# Reshaping a helical minibinder against a Sphingomonas STAS/SEC14 protein

The binder covers a largely hydrophobic surface of a STAS/SEC14 domain-containing protein from Sphingomonas, where helices, strands and loops present aromatic rings, methionines and valines. All structures and binding effects here come from computation, not measurement.

Target: MTNQNPLFDITLDLGLGYFEVVTRGFWSLDDIAEFRSALERTIHRIRATGRMPVSLCDYSHAIVQSQEVVAAFMQMMEAPAVRSGRVAVYTKGALTKFQATRANLDHGEFRFFTCKDAARAWLLSPRD

Starting binder: MLTPEQRLIILMAALALAMLEDPKAQKAAVDAIVDNLGGDDPDEKKTVRREIESIMRRFRKRRA

In silico complex, binder last:
Amino acid sequence: MTNQNPLFDITLDLGLGYFEVVTRGFWSLDDIAEFRSALERTIHRIRATGRMPVSLCDYSHAIVQSQEVVAAFMQMMEAPAVRSGRVAVYTKGALTKFQATRANLDHGEFRFFTCKDAARAWLLSPRD
Amino acid sequence: MLTPEQRLIILMAALALAMLEDPKAQKAAVDAIVDNLGGDDPDEKKTVRREIESIMRRFRKRRA
């Protein structure tokens, strides 16, 4: 099967219960529907192994979308079928303008990263 | 005064946190976004929090 939408990639490591999403380009509602289907299948496969997924969202290529697409994205992300136990957001270097400190260990299961290897390590780390 | 790049990052973070299984984790994620993006600046933190709450209010209430 080679009919992947060029606007997103989903990379799955089933044995670790981990997936990575890369989004790019300007989306239509059809693109949202295709992404939702792919994402639901990925999460379903991880859950079938008895694991709660952990996800890396690579938004380094993200651009502004229409309000209609944003609303559809939000509704999709809130769907019960696309739940994740821990979420990392990777951006290139954009966060350097925001952050004064990186001591954010007590803020639960969501973190920003500027390095994918660090994000993956955190996502796979013990939760204690 | 958020730049367009800052608004985009906040929006994408809001989309990502919506995926979290646990509602308590989602609330903690808002705090994490505010802390990471606002750092030690109370005014910047208020601005970031206002923006993410506006995004959530605007896009999450379309269910009914």

The binder's first helix runs across the target's Tyr59, Phe73 and Met77. Its second covers the target's Phe110 and Phe112, and its third meets the target helix bearing Val70 and Glu78. Each mutant is built on and compared with the reference, the best design so far, initially the starting binder.

## M12L, A18L and I33T

Binder Met12 touches target Tyr59 and Ala62, Ala18 touches target Met77, and Ile33 spans target Phe110 and Phe112. The mutant's predicted affinity trails that of the reference. Both leucines keep those partners, but Thr33 loses Phe110. A smaller, polar residue may cover these rings poorly, although its effect is not isolated.

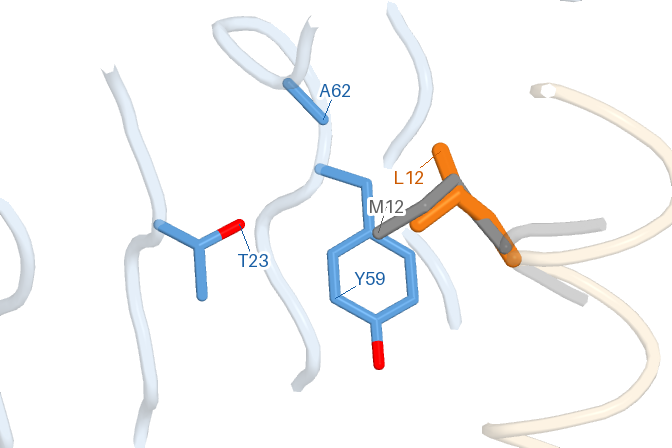
M12L beside target Thr23, Tyr59 and Ala62, with the old side chain gray, the new orange and target residues blue. The close-ups each come from a single predicted structure, whose polar contacts are dashed; a bond that most other predictions lack is treated as absent in the text.

## N36V

Binder Asn36, in helix 2, rests against target Phe112. The prediction here is that binding falls sharply. No reliable complex emerges; valine may be a poor substitute because it lacks the polar amide and branches close to the helical backbone.

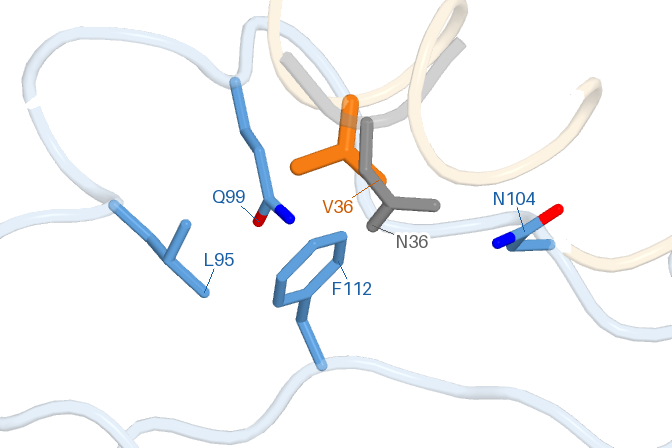
N36V overlaid on the reference pose, near target Leu95, Gln99, Asn104 and Phe112.

## A14E, L15M and R62H

Binder Ala14 grazes target Met74, Leu15 meets target Phe73 and Met74, and Arg62 has no lasting partner. Together the replacements seem to hurt modelled binding badly. The binder's placement becomes uncertain, perhaps because Glu14 brings charge to a greasy surface.

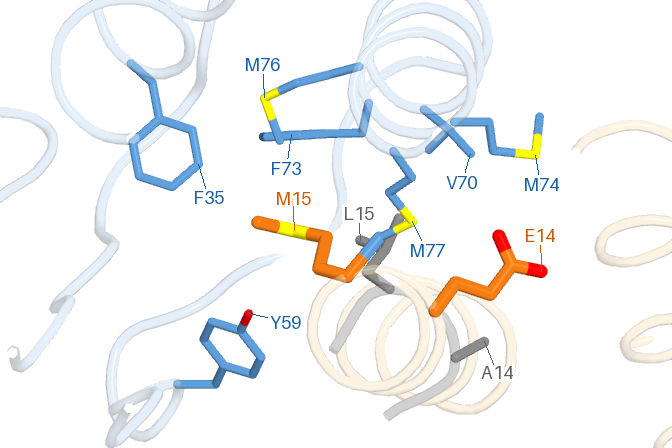
L15M and A14E near target Val70, Phe73, Met74 and Met77.

## M12F, L15M and L37I

Binder Met12 lies on target Tyr59 and Ala62, Leu15 on target Phe73 and Met74, and Leu37 on target Phe98 and Phe112. Computed affinity falls below the reference's. The binder shifts: Phe12 gains a backbone hydrogen bond to target Tyr59, but Ile37 leaves both rings, a loss that may outweigh the gain.

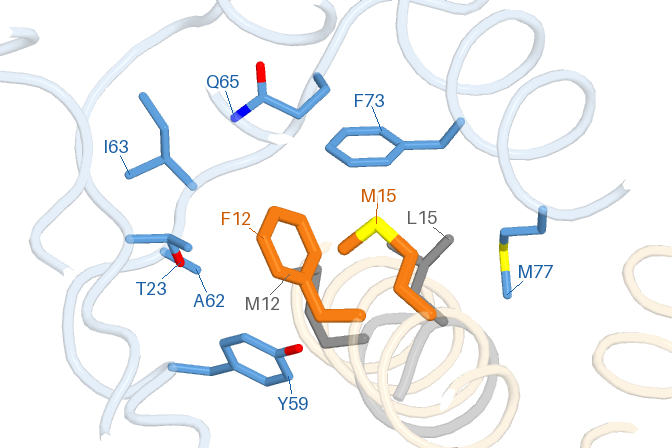
M12F and L15M among target Tyr59, Ala62, Gln65, Phe73 and Met77.

## A14E, E21L and F59Y

Binder Ala14 borders target Met74, Glu21 meets target Met52, Arg83 and the Ser84 backbone, and Phe59 covers target Val70, Ala71 and Met74. The call is a steep drop in predicted binding. There is no dependable structure to inspect; Glu14 is again a suspect, but never appears alone.

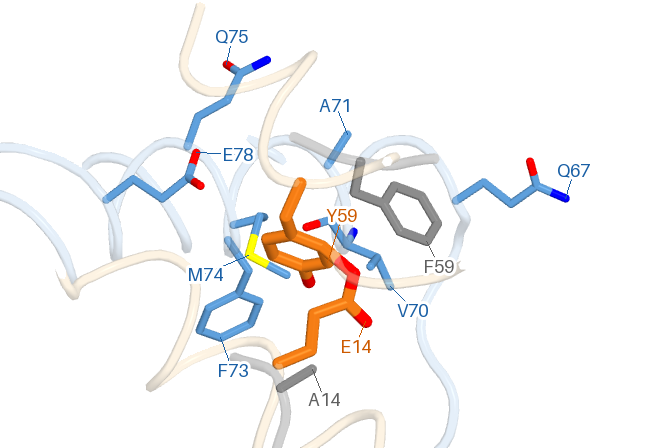
F59Y and A14E overlaid on the reference pose, near target Val70, Ala71 and Met74.

## A13W, A18Y and F59Y

Binder Ala13 faces target Phe112, Ala18 faces target Met77, and Phe59 leans on the target's Val70 helix. This combination appears very damaging to predicted binding. No convincing arrangement remains, plausibly because large rings cannot fit where the alanines sit.

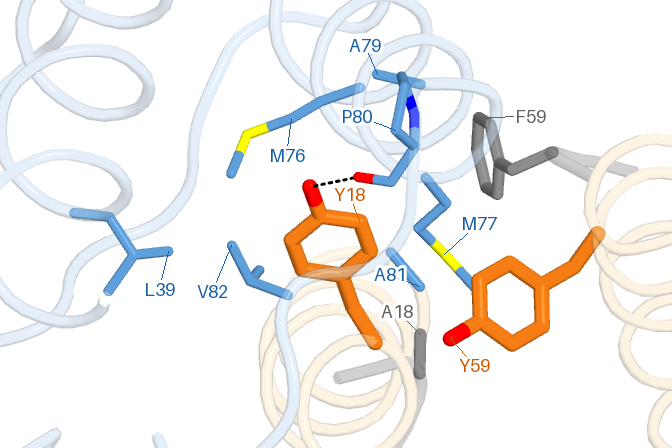
A18Y and F59Y, with target Met76, Met77, Pro80 and Val82.

## L8V, L11K and R58L

Binder Leu8 contacts target Ile63 and Val64, Leu11 contacts target Val70, and Arg58 skims target Gln67. Expected affinity is lower than the reference's. Val8 retains its partners and adds target Ala62, but Lys11 scarcely reaches Val70 and Leu58 finds no steady partner. Lost hydrophobic cover may contribute.

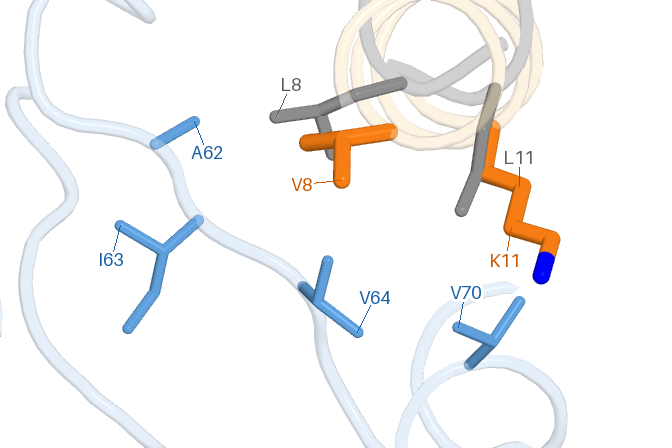
L8V and L11K beside target Ala62, Ile63, Val64 and Val70.

## A16E, N36W and F59L

Binder Ala16 sits loosely among target Cys57, Tyr59, Val87, Val89 and Phe110; Asn36 meets target Phe112, and Phe59 the target's Val70 helix. Predicted binding is far down, with no trustworthy pose. Burying a carboxylate at position 16 is one likely cost.

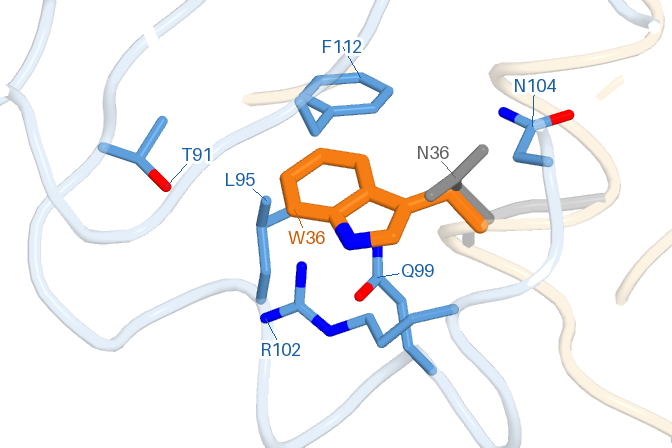
N36W overlaid on the reference pose, near target Leu95, Gln99 and Phe112.

## K24R

Binder Lys24, in helix 2, makes no persistent contact with the target. The replacement seems not to matter for modelled binding. Arginine also stays unengaged, conserving a charge outside the interface.

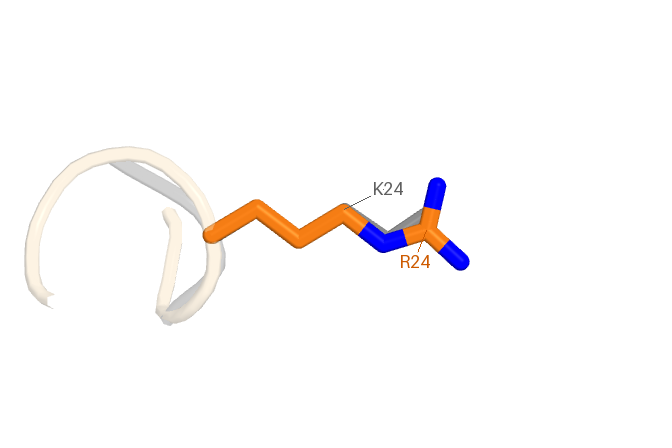
K24R, with no target residue near enough to draw.

## L37F

Binder Leu37 nestles against target Phe98 and Phe112. With phenylalanine, predicted affinity lags far behind the reference's. The complex is no longer well defined, suggesting that a rigid ring does not fit here despite the aromatic neighbours.

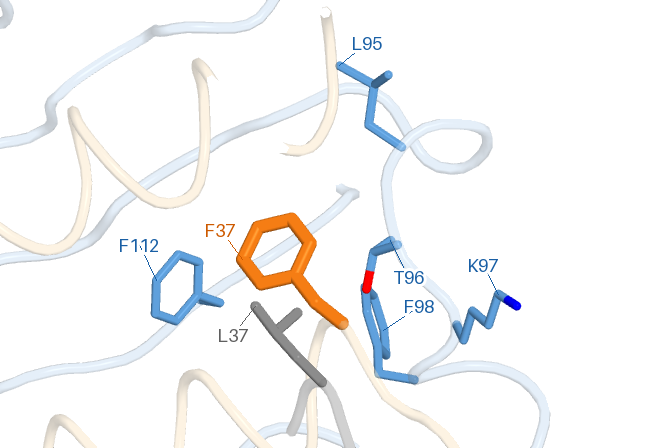
L37F with target Leu95, Thr96, Lys97, Phe98 and Phe112.

## M12E, D40V and R60N

Binder Met12 contacts target Tyr59 and Ala62, Asp40 brushes target Ala100, and Arg60 touches target Met74 and forms a salt bridge with Glu78. Computed binding drops steeply, and the docking is unresolved. Charging a hydrophobic contact and removing an ion pair could both contribute.

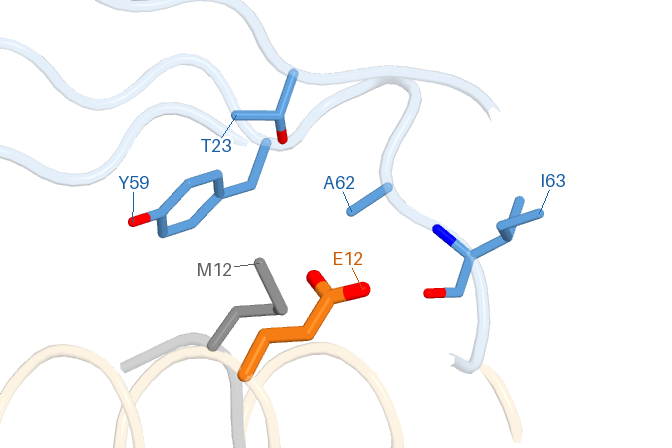
M12E overlaid on the reference pose, near target Tyr59, Ala62 and Ile63.

## F59Y

Binder Phe59, in helix 3, covers target Val70, Ala71 and Met74. Tyrosine appears to make little difference to predicted binding. It keeps these contacts and adds target Gln67, so the hydroxyl looks tolerated. The starting binder remains the reference.

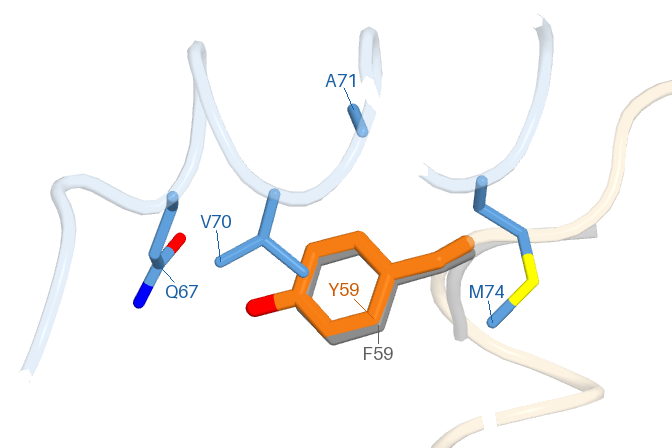
F59Y against target Gln67, Val70, Ala71 and Met74.

## L15M, A18L and F59Y

These binder positions face one target helix: Leu15 at its Phe73 and Met74, Ala18 at its Met77, and Phe59 around its Val70. Predicted affinity exceeds that of the reference, and all three replacements are carried forward.

Met15 keeps its partners, binder Tyr59 adds target Gln67, and Leu18 now spans target Met74, Met77 and Glu78. Binder Asn36 also gains a backbone hydrogen bond with target Lys97. Fuller packing along the helix is a plausible reason, but the credit belongs to the set: F59Y alone is neutral, and the other two also occur in losing combinations.

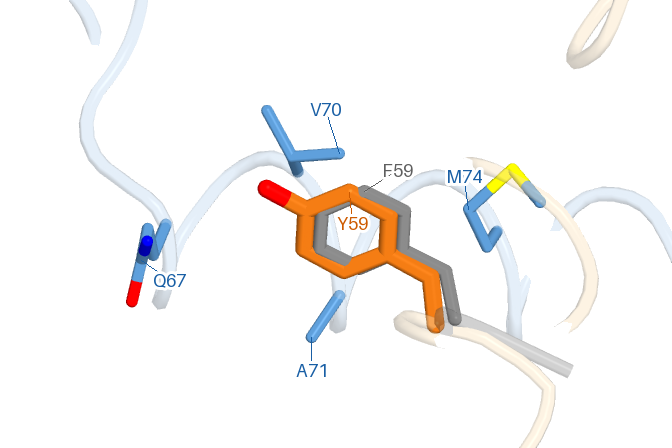
F59Y in the triple mutant, beside target Gln67, Val70, Ala71 and Met74.

## L17F, L20W and N36D

Binder Leu17 and Leu20 share target Phe110, with Leu20 also reaching target Arg86, Val87 and Glu109; Asn36 meets target Lys97, Phe98 and Phe112. The replacements seem to harm computed binding severely. No credible pose results, possibly through crowding around Phe110 or the new charge at position 36.

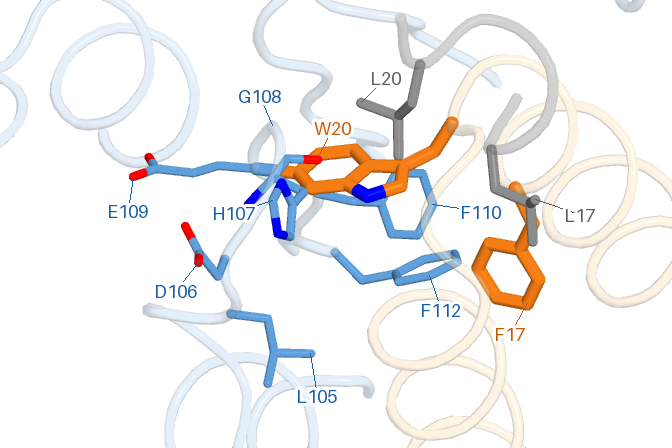
L20W and L17F near target Leu105, His107, Glu109 and Phe110.

## A32T, I33Y and D40A

Binder Ile33 sits on target Phe110 and Phe112, which Ala32 only brushes, while Asp40 grazes target Gln99. Modelled affinity falls well short of the reference's. The geometry is uncertain, though tyrosine may be too large for the isoleucine's place.

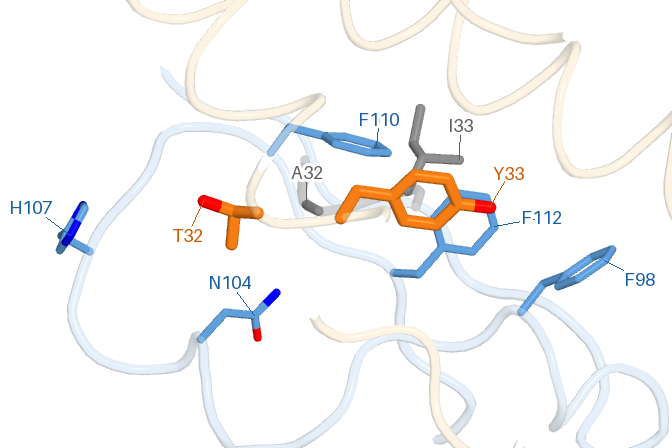
I33Y and A32T near target Phe98, His107, Phe110 and Phe112.

## E21R

Binder Glu21, in the loop after helix 1, touches target Met52, forms a salt bridge with target Arg83 and pairs its backbone with target Ser84. Here predicted binding is up, and the mutant becomes the reference.

Arg21 gives up the salt bridge and backbone pairing, but hydrogen-bonds to the backbone of target Met77 and Glu78 while lying against Glu78 and Arg83. Binder Met19 also gains packing with target Arg83 and Ser84. Arginine's long reach and hydrogen-bond donors probably suit the carbonyls at the end of this target helix.

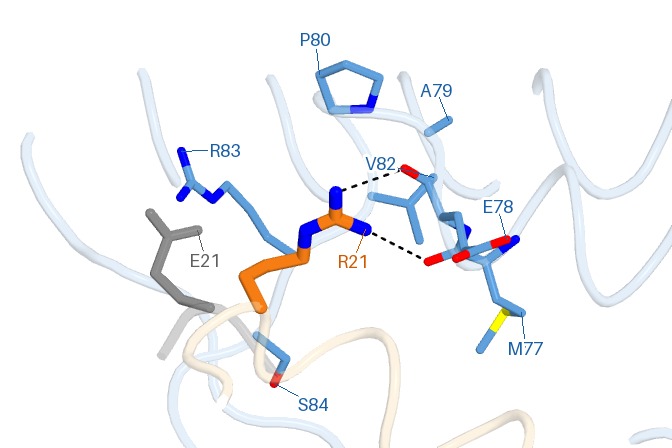
E21R beside target Met77, Glu78, Arg83 and Ser84.

## A28R

Binder Ala28, in helix 2, has no regular target partner. Arginine seems to leave expected binding unchanged and is not kept. It does form a salt bridge with target Glu109, but an exposed ion pair may barely repay the cost of displacing water.

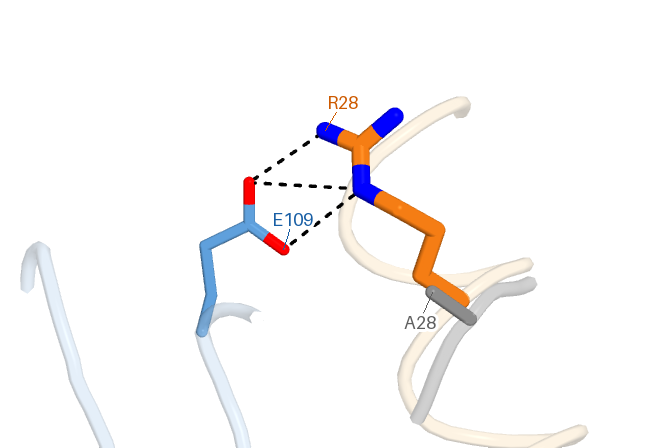
A28R with target Glu109.

## A16V

Binder Ala16 now rests on target Tyr59. The affinity predicted with valine is far below the reference's. The binder has no settled placement, which suggests that this spot leaves room for little more than a methyl group, consistent with the earlier mutant containing A16E.

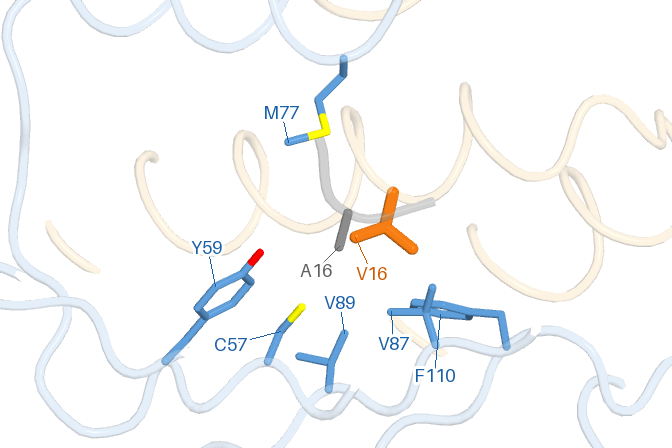
A16V among target Cys57, Tyr59, Val87, Val89 and Phe110.

## The best design and what the target wants

The best design carries L15M, A18L, E21R and F59Y. It is predicted to bind far better than the starting binder, with a confidently modelled interface.

Its sequence: MLTPEQRLIILMAAMALLMLRDPKAQKAAVDAIVDNLGGDDPDEKKTVRREIESIMRRYRKRRA

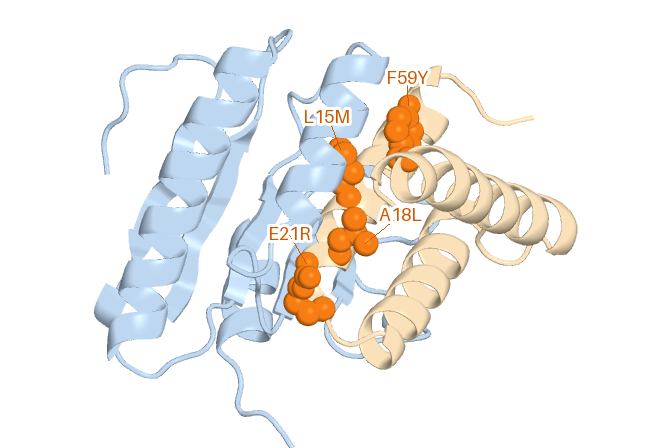
The whole complex, target pale blue and binder pale orange, with the replaced side chains as orange spheres.

The predictions favor a hydrophobic face on binder helix 1: Leu8, Leu11 and Met12 at one end, Met15 and Leu18 against the target's methionine-rich helix, and Leu17, Met19 and Leu20 reaching its strands. On helix 2 they favor aliphatic Ile33 and Leu37 with polar Asn36. Binder position 59 accepts phenylalanine or tyrosine. At the rim they favor Arg21 donating hydrogen bonds to the target backbone, near the salt bridges from binder Arg60 and Arg63 to target Glu78.

The clearest things to avoid are valine at binder positions 16 and 36 and phenylalanine at 37. Less certainly, since the evidence comes from combinations, the predictions disfavor charge at 11, 12, 14 and 16, and large rings at 13, 17, 18, 20 and 33. Arginine at peripheral positions 24 or 28 brings no predicted gain.